# Substitutions in a nanobody against a NIPSNAP domain-containing protein

The starting design was a 123-residue nanobody (VHH), modelled against a NIPSNAP domain-containing protein from Sphingomonadales. All structures and binding effects described here came from computational prediction, not from experiments.

Target sequence: MIFLKAEIAINPGHLEAMLELLETRIFPIMETKGRWRLVGCFVQRTGRLNTIVDLWEMDDYADFAATYAAFREQPDYPEIRVLLDTYVETETLTFMEARGGLIARRENDLWT

Starting nanobody: QLQLVESGGGLVQAGGSLRLSCTASGFAQVMGWFRQGPGKEREFVASISWDGGSINYADSVKGRFTISRDNAKNTLYLQMNSLKSEDTAVYYCAASRSWSRGGNIYPSEYDYWGKGTRVTVSS

In silico complex, binder last:
Amino acid sequence: MIFLKAEIAINPGHLEAMLELLETRIFPIMETKGRWRLVGCFVQRTGRLNTIVDLWEMDDYADFAATYAAFREQPDYPEIRVLLDTYVETETLTFMEARGGLIARRENDLWT
Amino acid sequence: QLQLVESGGGLVQAGGSLRLSCTASGFAQVMGWFRQGPGKEREFVASISWDGGSINYADSVKGRFTISRDNAKNTLYLQMNSLKSEDTAVYYCAASRSWSRGGNIYPSEYDYWGKGTRVTVSS
């Protein structure tokens, strides 16, 4: 099991449009046509502004590659690509591993 | 530390073809090719995002060179056709942790570099 942090710096004026694109189109594709599991989507309120941070859980690098291949095969991918080229200034992907003994969980919340 | 190893350089006659490869030791969001001719500064050749959604070429190579990558093998390729004497250079594989709008055409946007492979085009 591995985790992916996507740090996405957004061009001025495009933050809400990008959030809408993520919520309504991109995130559903990743979760339904692939096997990524969204941990959370965050907007930075200090540091670099207009920056979205997404955290994802996935099985391994093969799961990462297969899910992104499914995303690229969607009929609306060319339109989504154009929007990403408009909204996104930079994107940085960082793969991470969890440290089992350092993860806090609430009794009724499950992260997988 | 991401390691990049180029291969496929050599001597080729003008008008010929050559294919360069670069194997990465891990994931890179953007990979690219740069080259440095004798007495010249390192210049951009081509770049490709990991998903293939952003591909860019220097004007001097458009239509002759094709960049591609095989993510299953962490391998970047450069197919070079219709080679000219001015293509003679050391070709460097480069990798970036970040995709940038504008296509990752500047050397300063790349975090990791290979040692290079020499291409010589004879007239």
């Amino acid at each position: 099991m591995i985790f992916l942090k996507a740090e996405i710096a957004i061009n001025p004026g495009h933050l809400e449009a990008m959030l809408e694109l993520l919520e309504t189109r991109i995130f559903p594709i990743m979760e339904t046509k692939g096997r990524w599991r969204l941990v959370g989507c965050f907007v930075q309120r200090t540091g670099r502004l207009n920056t979205i941070v997404d955290l994802w859980e996935m099985d391994d690098y093969a799961d990462f590659a297969a899910t992104y291949a499914a995303f690229r095969e969607q009929p609306d991918y060319p339109e989504i690509r154009v929007l990403l080229d408009t909204y996104v200034e930079t994107e940085t992907l960082t793969f991470m591993e969890a440290r089992g003994g350092l993860i806090a969980r609430r009794e009724n919340d499950l992260w997988t | 530390q991401l390691q990049l190893v180029e291969s496929g350089g050599g001597l080729v006659q003008a008008g010929g073809s050559l294919r360069l490869s670069c194997t990465a030791s891990g994931f890179a969001q953007v990979m690219g090719w740069f080259r440095q001719g004798p007495g010249k500064e390192r210049e951009f050749v081509a770049s490709i995002s990991w998903d293939g959604g952003s591909i860019n070429y220097a004007d001097s190579v458009k239509g002759r060179f094709t960049i591609s990558r095989d993510n299953a093998k962490n391998t970047l390729y450069l197919q070079m056709n219709s080679l000219k004497s001015e293509d003679t250079a050391v070709y460097y594989c480069a990798a970036s942790r970040s995709w940038s709008r504008g296509g990752n055409i500047y050397p300063s946007e790349y975090d990791y570099w290979g040692k290079g492979t020499r291409v010589t085009v004879s007239s």

Numbering runs sequentially along each chain rather than by an antibody scheme. The nanobody lay across a target strand and the neighbouring helices. Its W99 and R101 paired backbone to backbone with target E91 and E89, while its Q29 and S98 hydrogen-bonded to the same strand. Binder F27 rested on target L93 and F95, and binder W50 and D51 faced the helices. Each mutant was built from, and compared with, the best design so far, called the incumbent.

## W50->Y

Binder W50 lay against target F64 and Y68. With tyrosine there, predicted affinity rose, and the mutant became the incumbent. Y50 kept both aromatic partners, so the smaller ring may simply have fitted better. Elsewhere, binder R97 gained a hydrogen bond to target T94, and binder R101 lost one to the backbone of target D85.

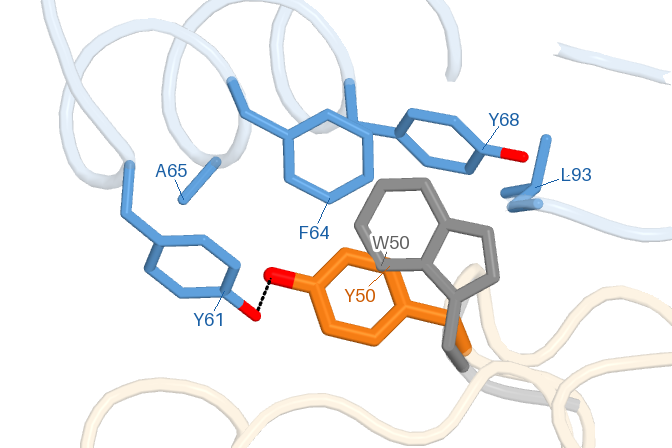
W50->Y near target F64 and Y68, with the old side chain gray, the new one orange and target residues blue. Throughout, dashed lines are the polar contacts of just the one model drawn; the description keeps to bonds found in a majority of the models.

## R97->K + W99->M

Binder R97 touched target T92 and hydrogen-bonded to T94 and the L93 backbone; binder W99 covered target V88 and paired with the E91 backbone. Predicted affinity fell sharply. The model could not place this mutant reliably. Losing the broad indole may have unsettled the strand pairing, but neither substitution was tested alone.

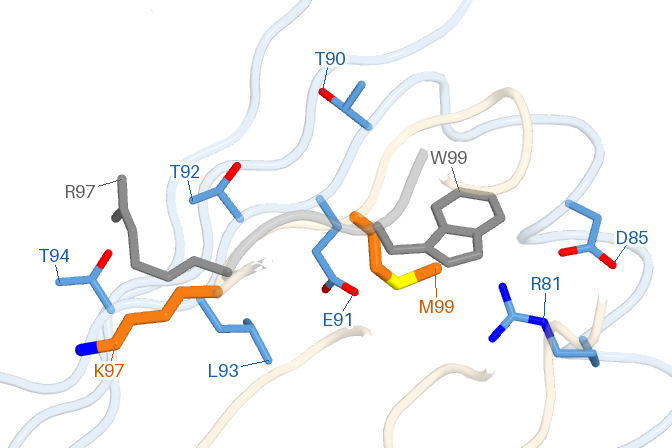
R97->K + W99->M laid onto the incumbent's pose, along target T90 to T94.

## D51->Q

In the incumbent, binder D51 touched target Y68, hydrogen-bonded to R72 and Y77, and formed a salt bridge with R81. The glutamine mutant was far less likely to bind, by the model. No dependable pose emerged. A longer, neutral side chain probably suited this arginine-flanked site less well than a short acid.

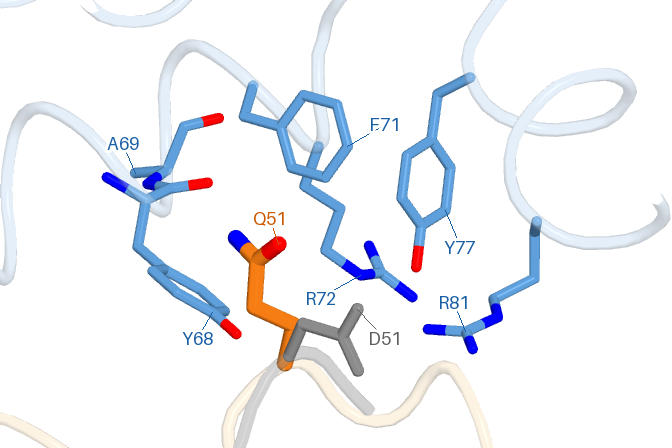
D51->Q superimposed on the incumbent's pose, among target Y68, R72, Y77 and R81.

## F27->L + R101->Q

Binder F27 nestled against target F64, L93 and F95, while binder R101 lay along target E89. This pair ranked far lower, and its placement was uncertain. The loss of an aromatic ring, of a positive charge beside an acidic residue, or of both could have been responsible.

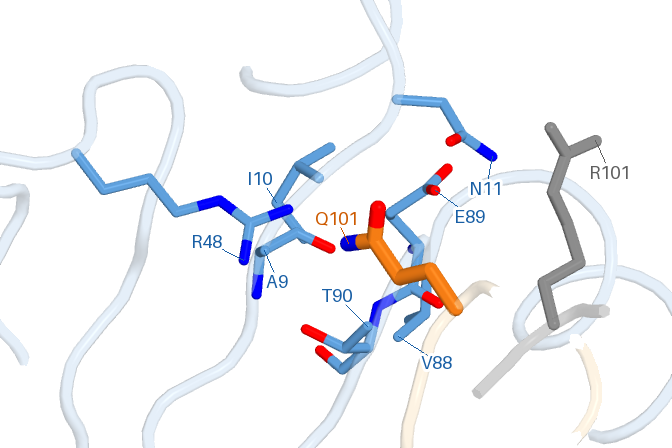
R101->Q overlaid on the incumbent's pose, near target N11, V88 and E89.

## Q29->K

Binder Q29 hydrogen-bonded to target E91 and leaned on L93. Lysine was expected to reduce affinity greatly, and the model settled on no clear complex. Although lysine can pair with glutamate, this position apparently depended more on the amide's shape and hydrogen bonding than on opposite charges.

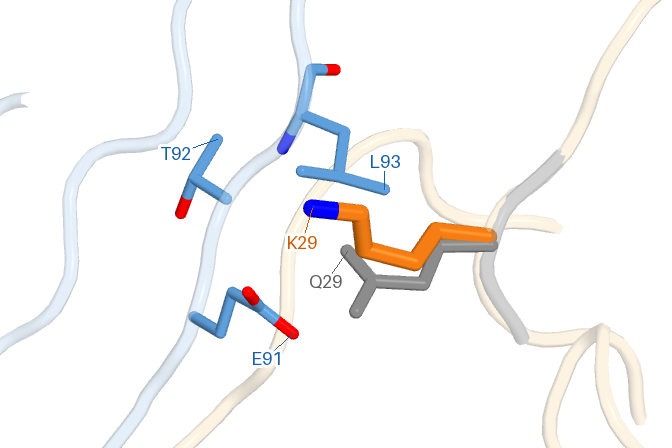
Q29->K laid onto the incumbent's pose, beside target E91, T92 and L93.

## R97->Y + R101->Y

Both binder arginines lay on the target strand, R97 at target T92 to T94 and R101 at target E89. With tyrosines in their place, predicted affinity decreased steeply. There was no trustworthy pose to inspect, though stiff rings and lost charge might both have disturbed the strand-binding loop.

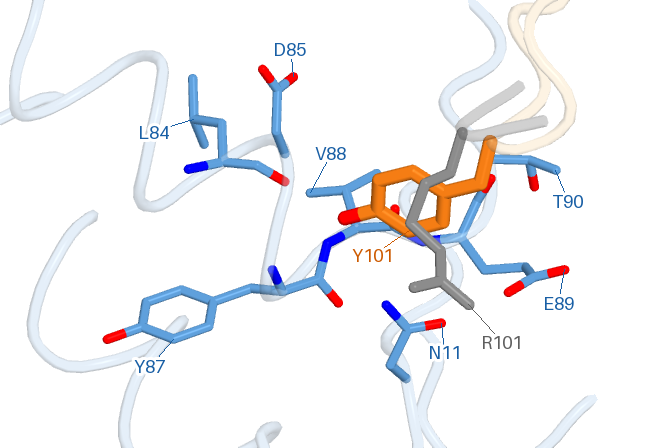
R101->Y placed on the incumbent's pose, near target D85, V88 and E89.

## G53->S + R97->Q

Binder G53 only grazed target Y77 and R81, whereas binder R97 engaged target T92, L93 and T94. The mutant ranked higher, and both substitutions were carried forward. S53 rested on target R81, and Q97 kept just the backbone bond to target L93. Binder D51 lost its bonds to target Y77 and R81. These contacts did not readily explain the gain.

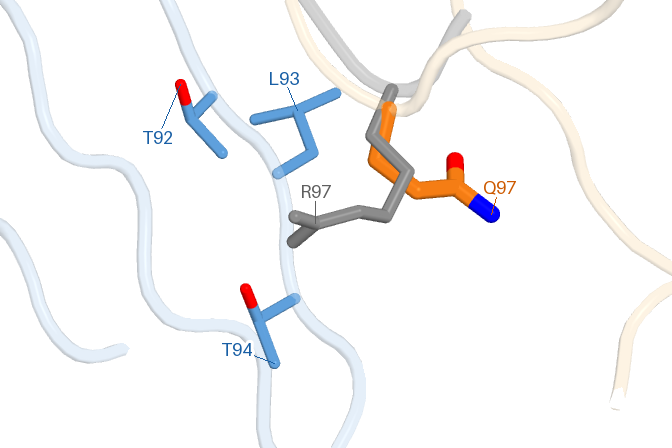
R97->Q beside target T92, L93 and T94.

## S100->I

Binder S100 made only glancing contact with target E89 and T90. Isoleucine left predicted affinity about the same, so the incumbent stayed. I100 did settle against target T90, but the added contact seemed to be worth little on this polar stretch.

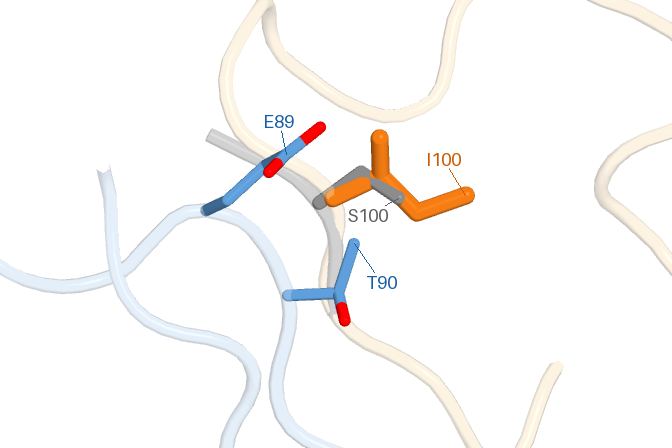
S100->I next to target E89 and T90.

## S53->R + S98->T

Binder S53 touched target R81, and binder S98 both touched and hydrogen-bonded to target T92. Predicted affinity increased, making this mutant the incumbent. R53 formed a salt bridge with target E91 and a backbone hydrogen bond to target R81, whose like charge lay close. T98 kept the bond to target T92. Threonine's preference for extended backbones may have helped, although the substitutions were not tried separately here.

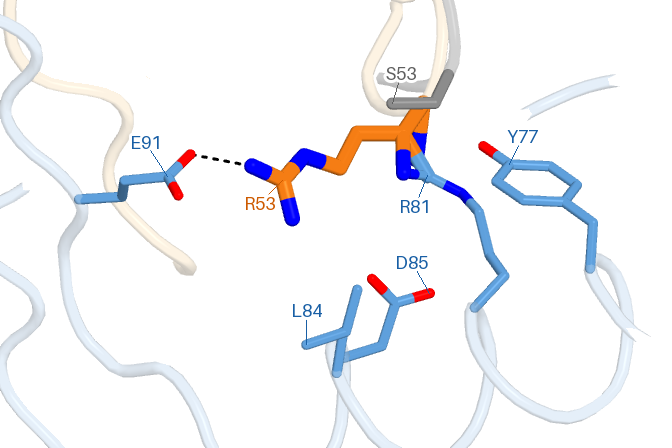
S53->R among target Y77, R81, D85 and E91.

## R53->Q

Binder R53 reached target E91 while lying against target R81. Exchanging it for glutamine made no clear difference to predicted affinity, and arginine was retained. Q53 merely brushed target Y77 and R81. Relief from charge repulsion may have offset the lost salt bridge.

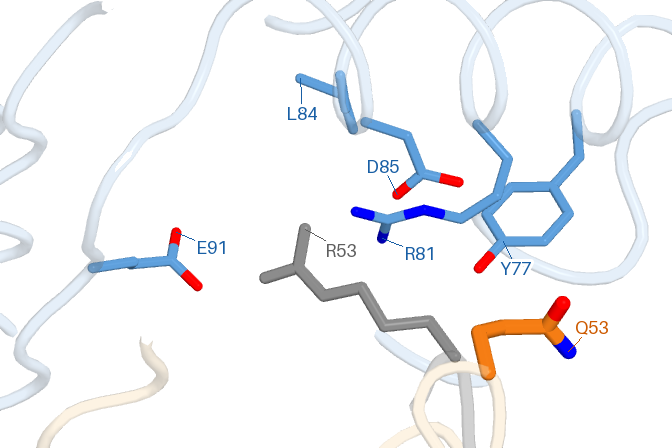
R53->Q near target Y77, R81 and E91.

## Q29->M + R101->E

Binder Q29 contacted target E91 and L93. Binder R101 paired with target E89 and, in this incumbent, hydrogen-bonded to the backbones of target D85 and T86. The model rated the mutant much less likely to bind and gave it no firm placement. Methionine lacks the polar amide, and glutamate would face an acidic surface; either could have hurt.

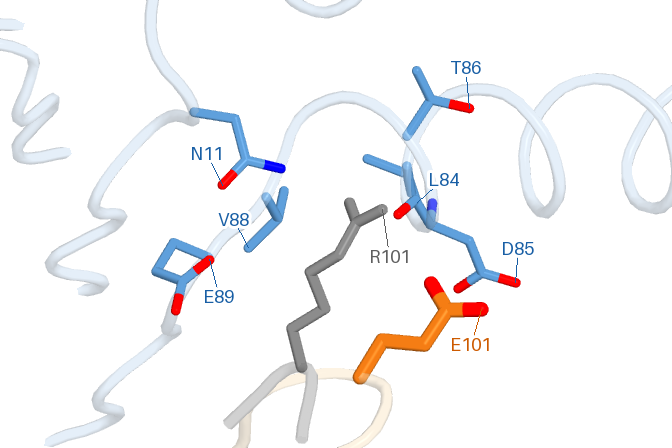
R101->E overlaid on the incumbent's pose, near target D85, T86 and E89.

## Q29->D + Y50->N

Binder Q29 bonded to target E91, and binder Y50 sat against target F64 and Y68. A large fall in predicted affinity followed, with no reliable pose. Plausibly, aspartate was repelled by target E91, asparagine covered the aromatic patch poorly, or both.

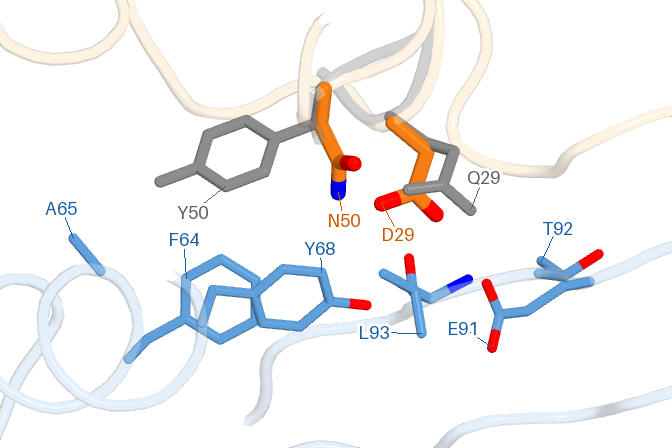
Q29->D + Y50->N laid onto the incumbent's pose, with target F64, Y68, E91 and L93.

## Q29->N + R53->G

Binder Q29 and R53 both reached target E91, and also touched target L93 and R81, respectively. The mutant ranked about level with the incumbent and was not kept. N29 still met target L93 but now bonded to the E91 backbone, while G53 gave up the salt bridge. The substitutions could have been individually neutral or could have cancelled.

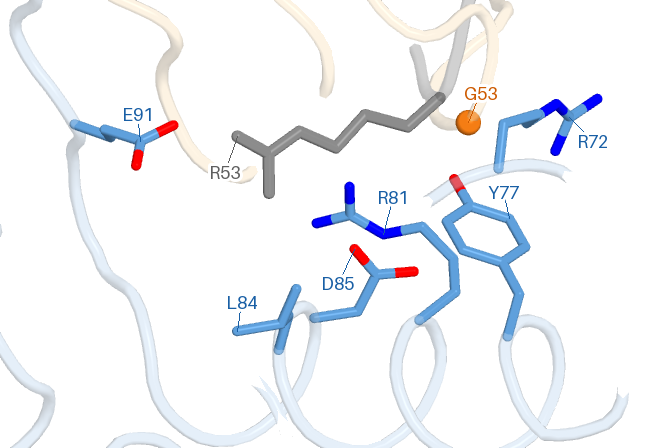
R53->G in the double mutant, near target R72, Y77, R81 and E91.

## R53->G

Binder R53, in contact with target R81 and E91, was next changed to glycine on its own. Predicted affinity rose, and this mutant became the incumbent. G53 only skimmed target R72, Y77 and R81, and binder R101 lost its bond to the target T86 backbone. Since glutamine had also removed the charge without benefit, glycine's small size or backbone freedom was the likelier cause. By comparison, Q29->N appeared to have cancelled this gain in the previous mutant.

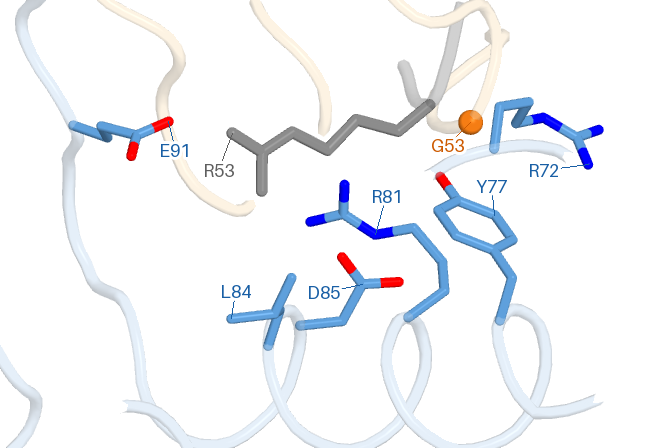
R53->G alone, near target R72, Y77, R81 and E91.

## F27->G + G53->R

Binder F27 covered target F64, L93 and F95, while binder G53 hardly met the target. This combination ranked lower. G27 lost the hydrophobic contacts and made a backbone hydrogen bond to target Y61; R53 met target R81 and formed a salt bridge with D85. Among other rearrangements, binder D51 lost its bond to target Y77 and approached the like charge of target E91. Both substitutions may have contributed, as arginine had already ranked below glycine at 53.

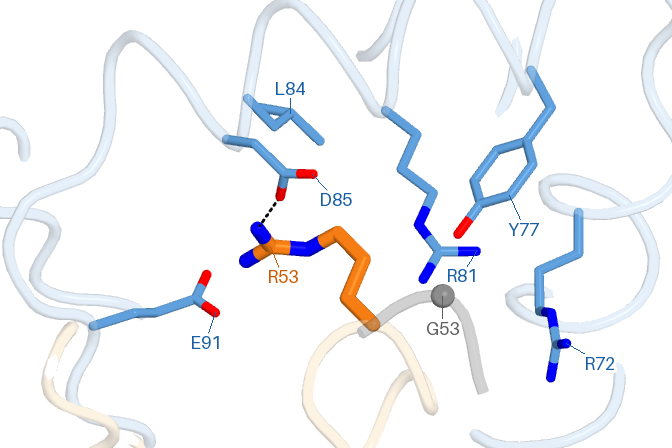
G53->R among target Y77, R81, D85 and E91.

## F27->Y

The ring of binder F27 sat against target F64, L93 and F95. Adding a hydroxyl was expected to reduce affinity severely. Y27 kept the same partners, and binder D51 even regained its salt bridge with target R81, so the contacts did not explain the drop. One possibility was the cost of burying a polar group in a hydrophobic patch.

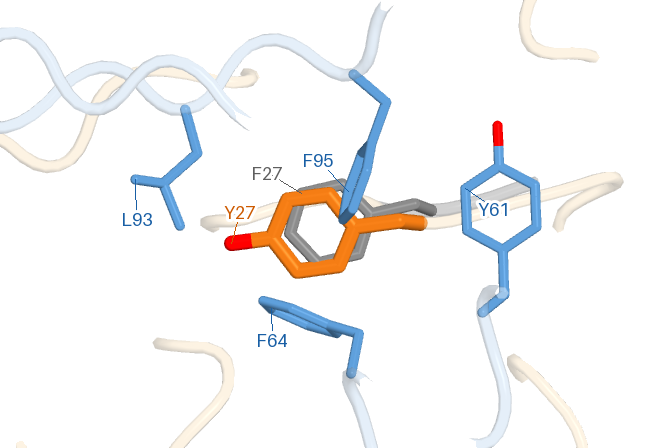
F27->Y beside target Y61, F64, L93 and F95.

## D51->S + G102->Y

Binder D51 touched target Y68 and hydrogen-bonded to R72 and Y77; binder G102 had no consistent partner. Predicted affinity decreased greatly. The nanobody shifted, S51 kept only the contact with target Y68, and Y102 scarcely reached target E89. Binder T98 also lost contact with target T90. The missing aspartate was a plausible cause, though replacing glycine could also have strained its loop.

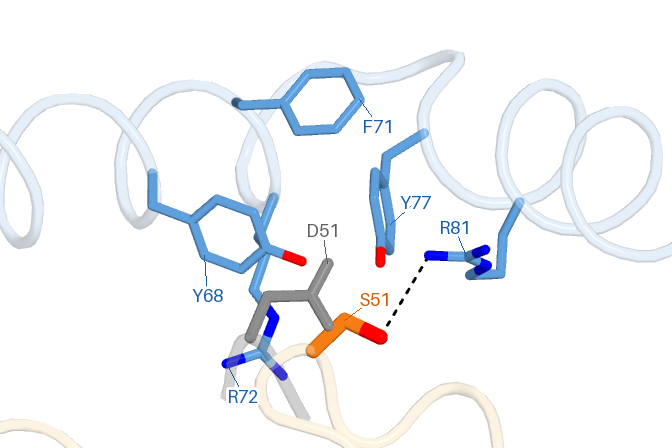
D51->S among target Y68, R72, Y77 and R81.

## G53->A + R101->H

Binder G53 lay at the fringe of target R72, Y77 and R81, and binder R101 ran alongside target E89. The mutant was less likely to bind, by the model. Both positions kept their contacts, and H101 added a hydrogen bond to the target D85 backbone. The cost may instead have come from reduced flexibility at 53 or weaker positive charge at 101.

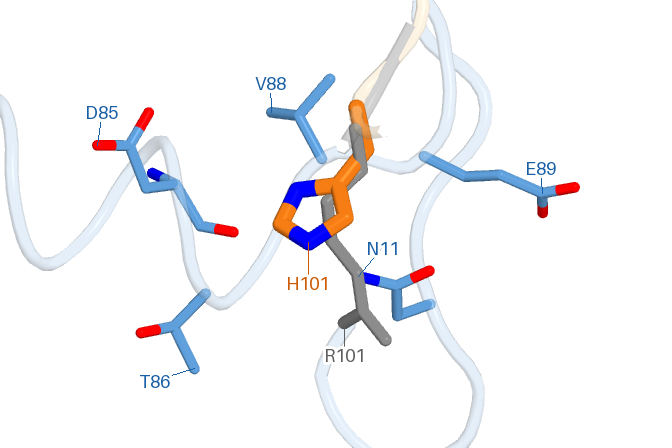
R101->H near target D85, V88 and E89.

## W50->Y + R97->Q + S98->T

The best design overall was the incumbent left by the single R53->G substitution. With glycine restored there, it differed from the start by W50->Y + R97->Q + S98->T. Its predicted affinity was far higher than the starting design's, and its interface was modelled with confidence.

Final nanobody: QLQLVESGGGLVQAGGSLRLSCTASGFAQVMGWFRQGPGKEREFVASISYDGGSINYADSVKGRFTISRDNAKNTLYLQMNSLKSEDTAVYYCAASQTWSRGGNIYPSEYDYWGKGTRVTVSS

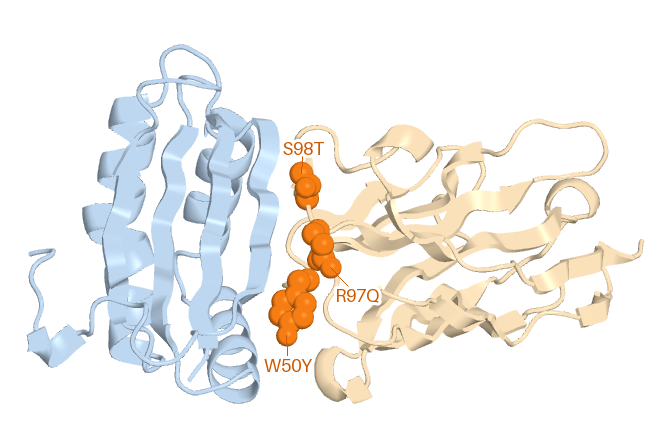
The final complex, with the target pale blue, the binder pale orange and the side chains of W50->Y + R97->Q + S98->T as orange spheres.

The predictions favored a binder that paired its backbone with the target strand at E89, E91 and L93, here through binder R101, W99 and Q97. The preferred side chains were arginine at 101 beside the acidic surface, tryptophan at 99 over target V88, and a small hydroxyl-bearing residue at 98 for target T92. These positions, and 97, were only varied in combinations, so their individual needs remained less certain.

Single substitutions gave firmer guidance. The model preferred phenylalanine at binder 27 for the hydrophobic patch, tyrosine at 50 against target F64 and Y68, glutamine at 29 for target E91, aspartate at 51 near target R72 and Y77, and glycine at 53. It disfavored a ring hydroxyl at 27, lysine at 29, glutamine at 51, and every combination that removed binder R101. Extra packing at 100 or a salt bridge from 53 was not in itself enough to raise predicted affinity.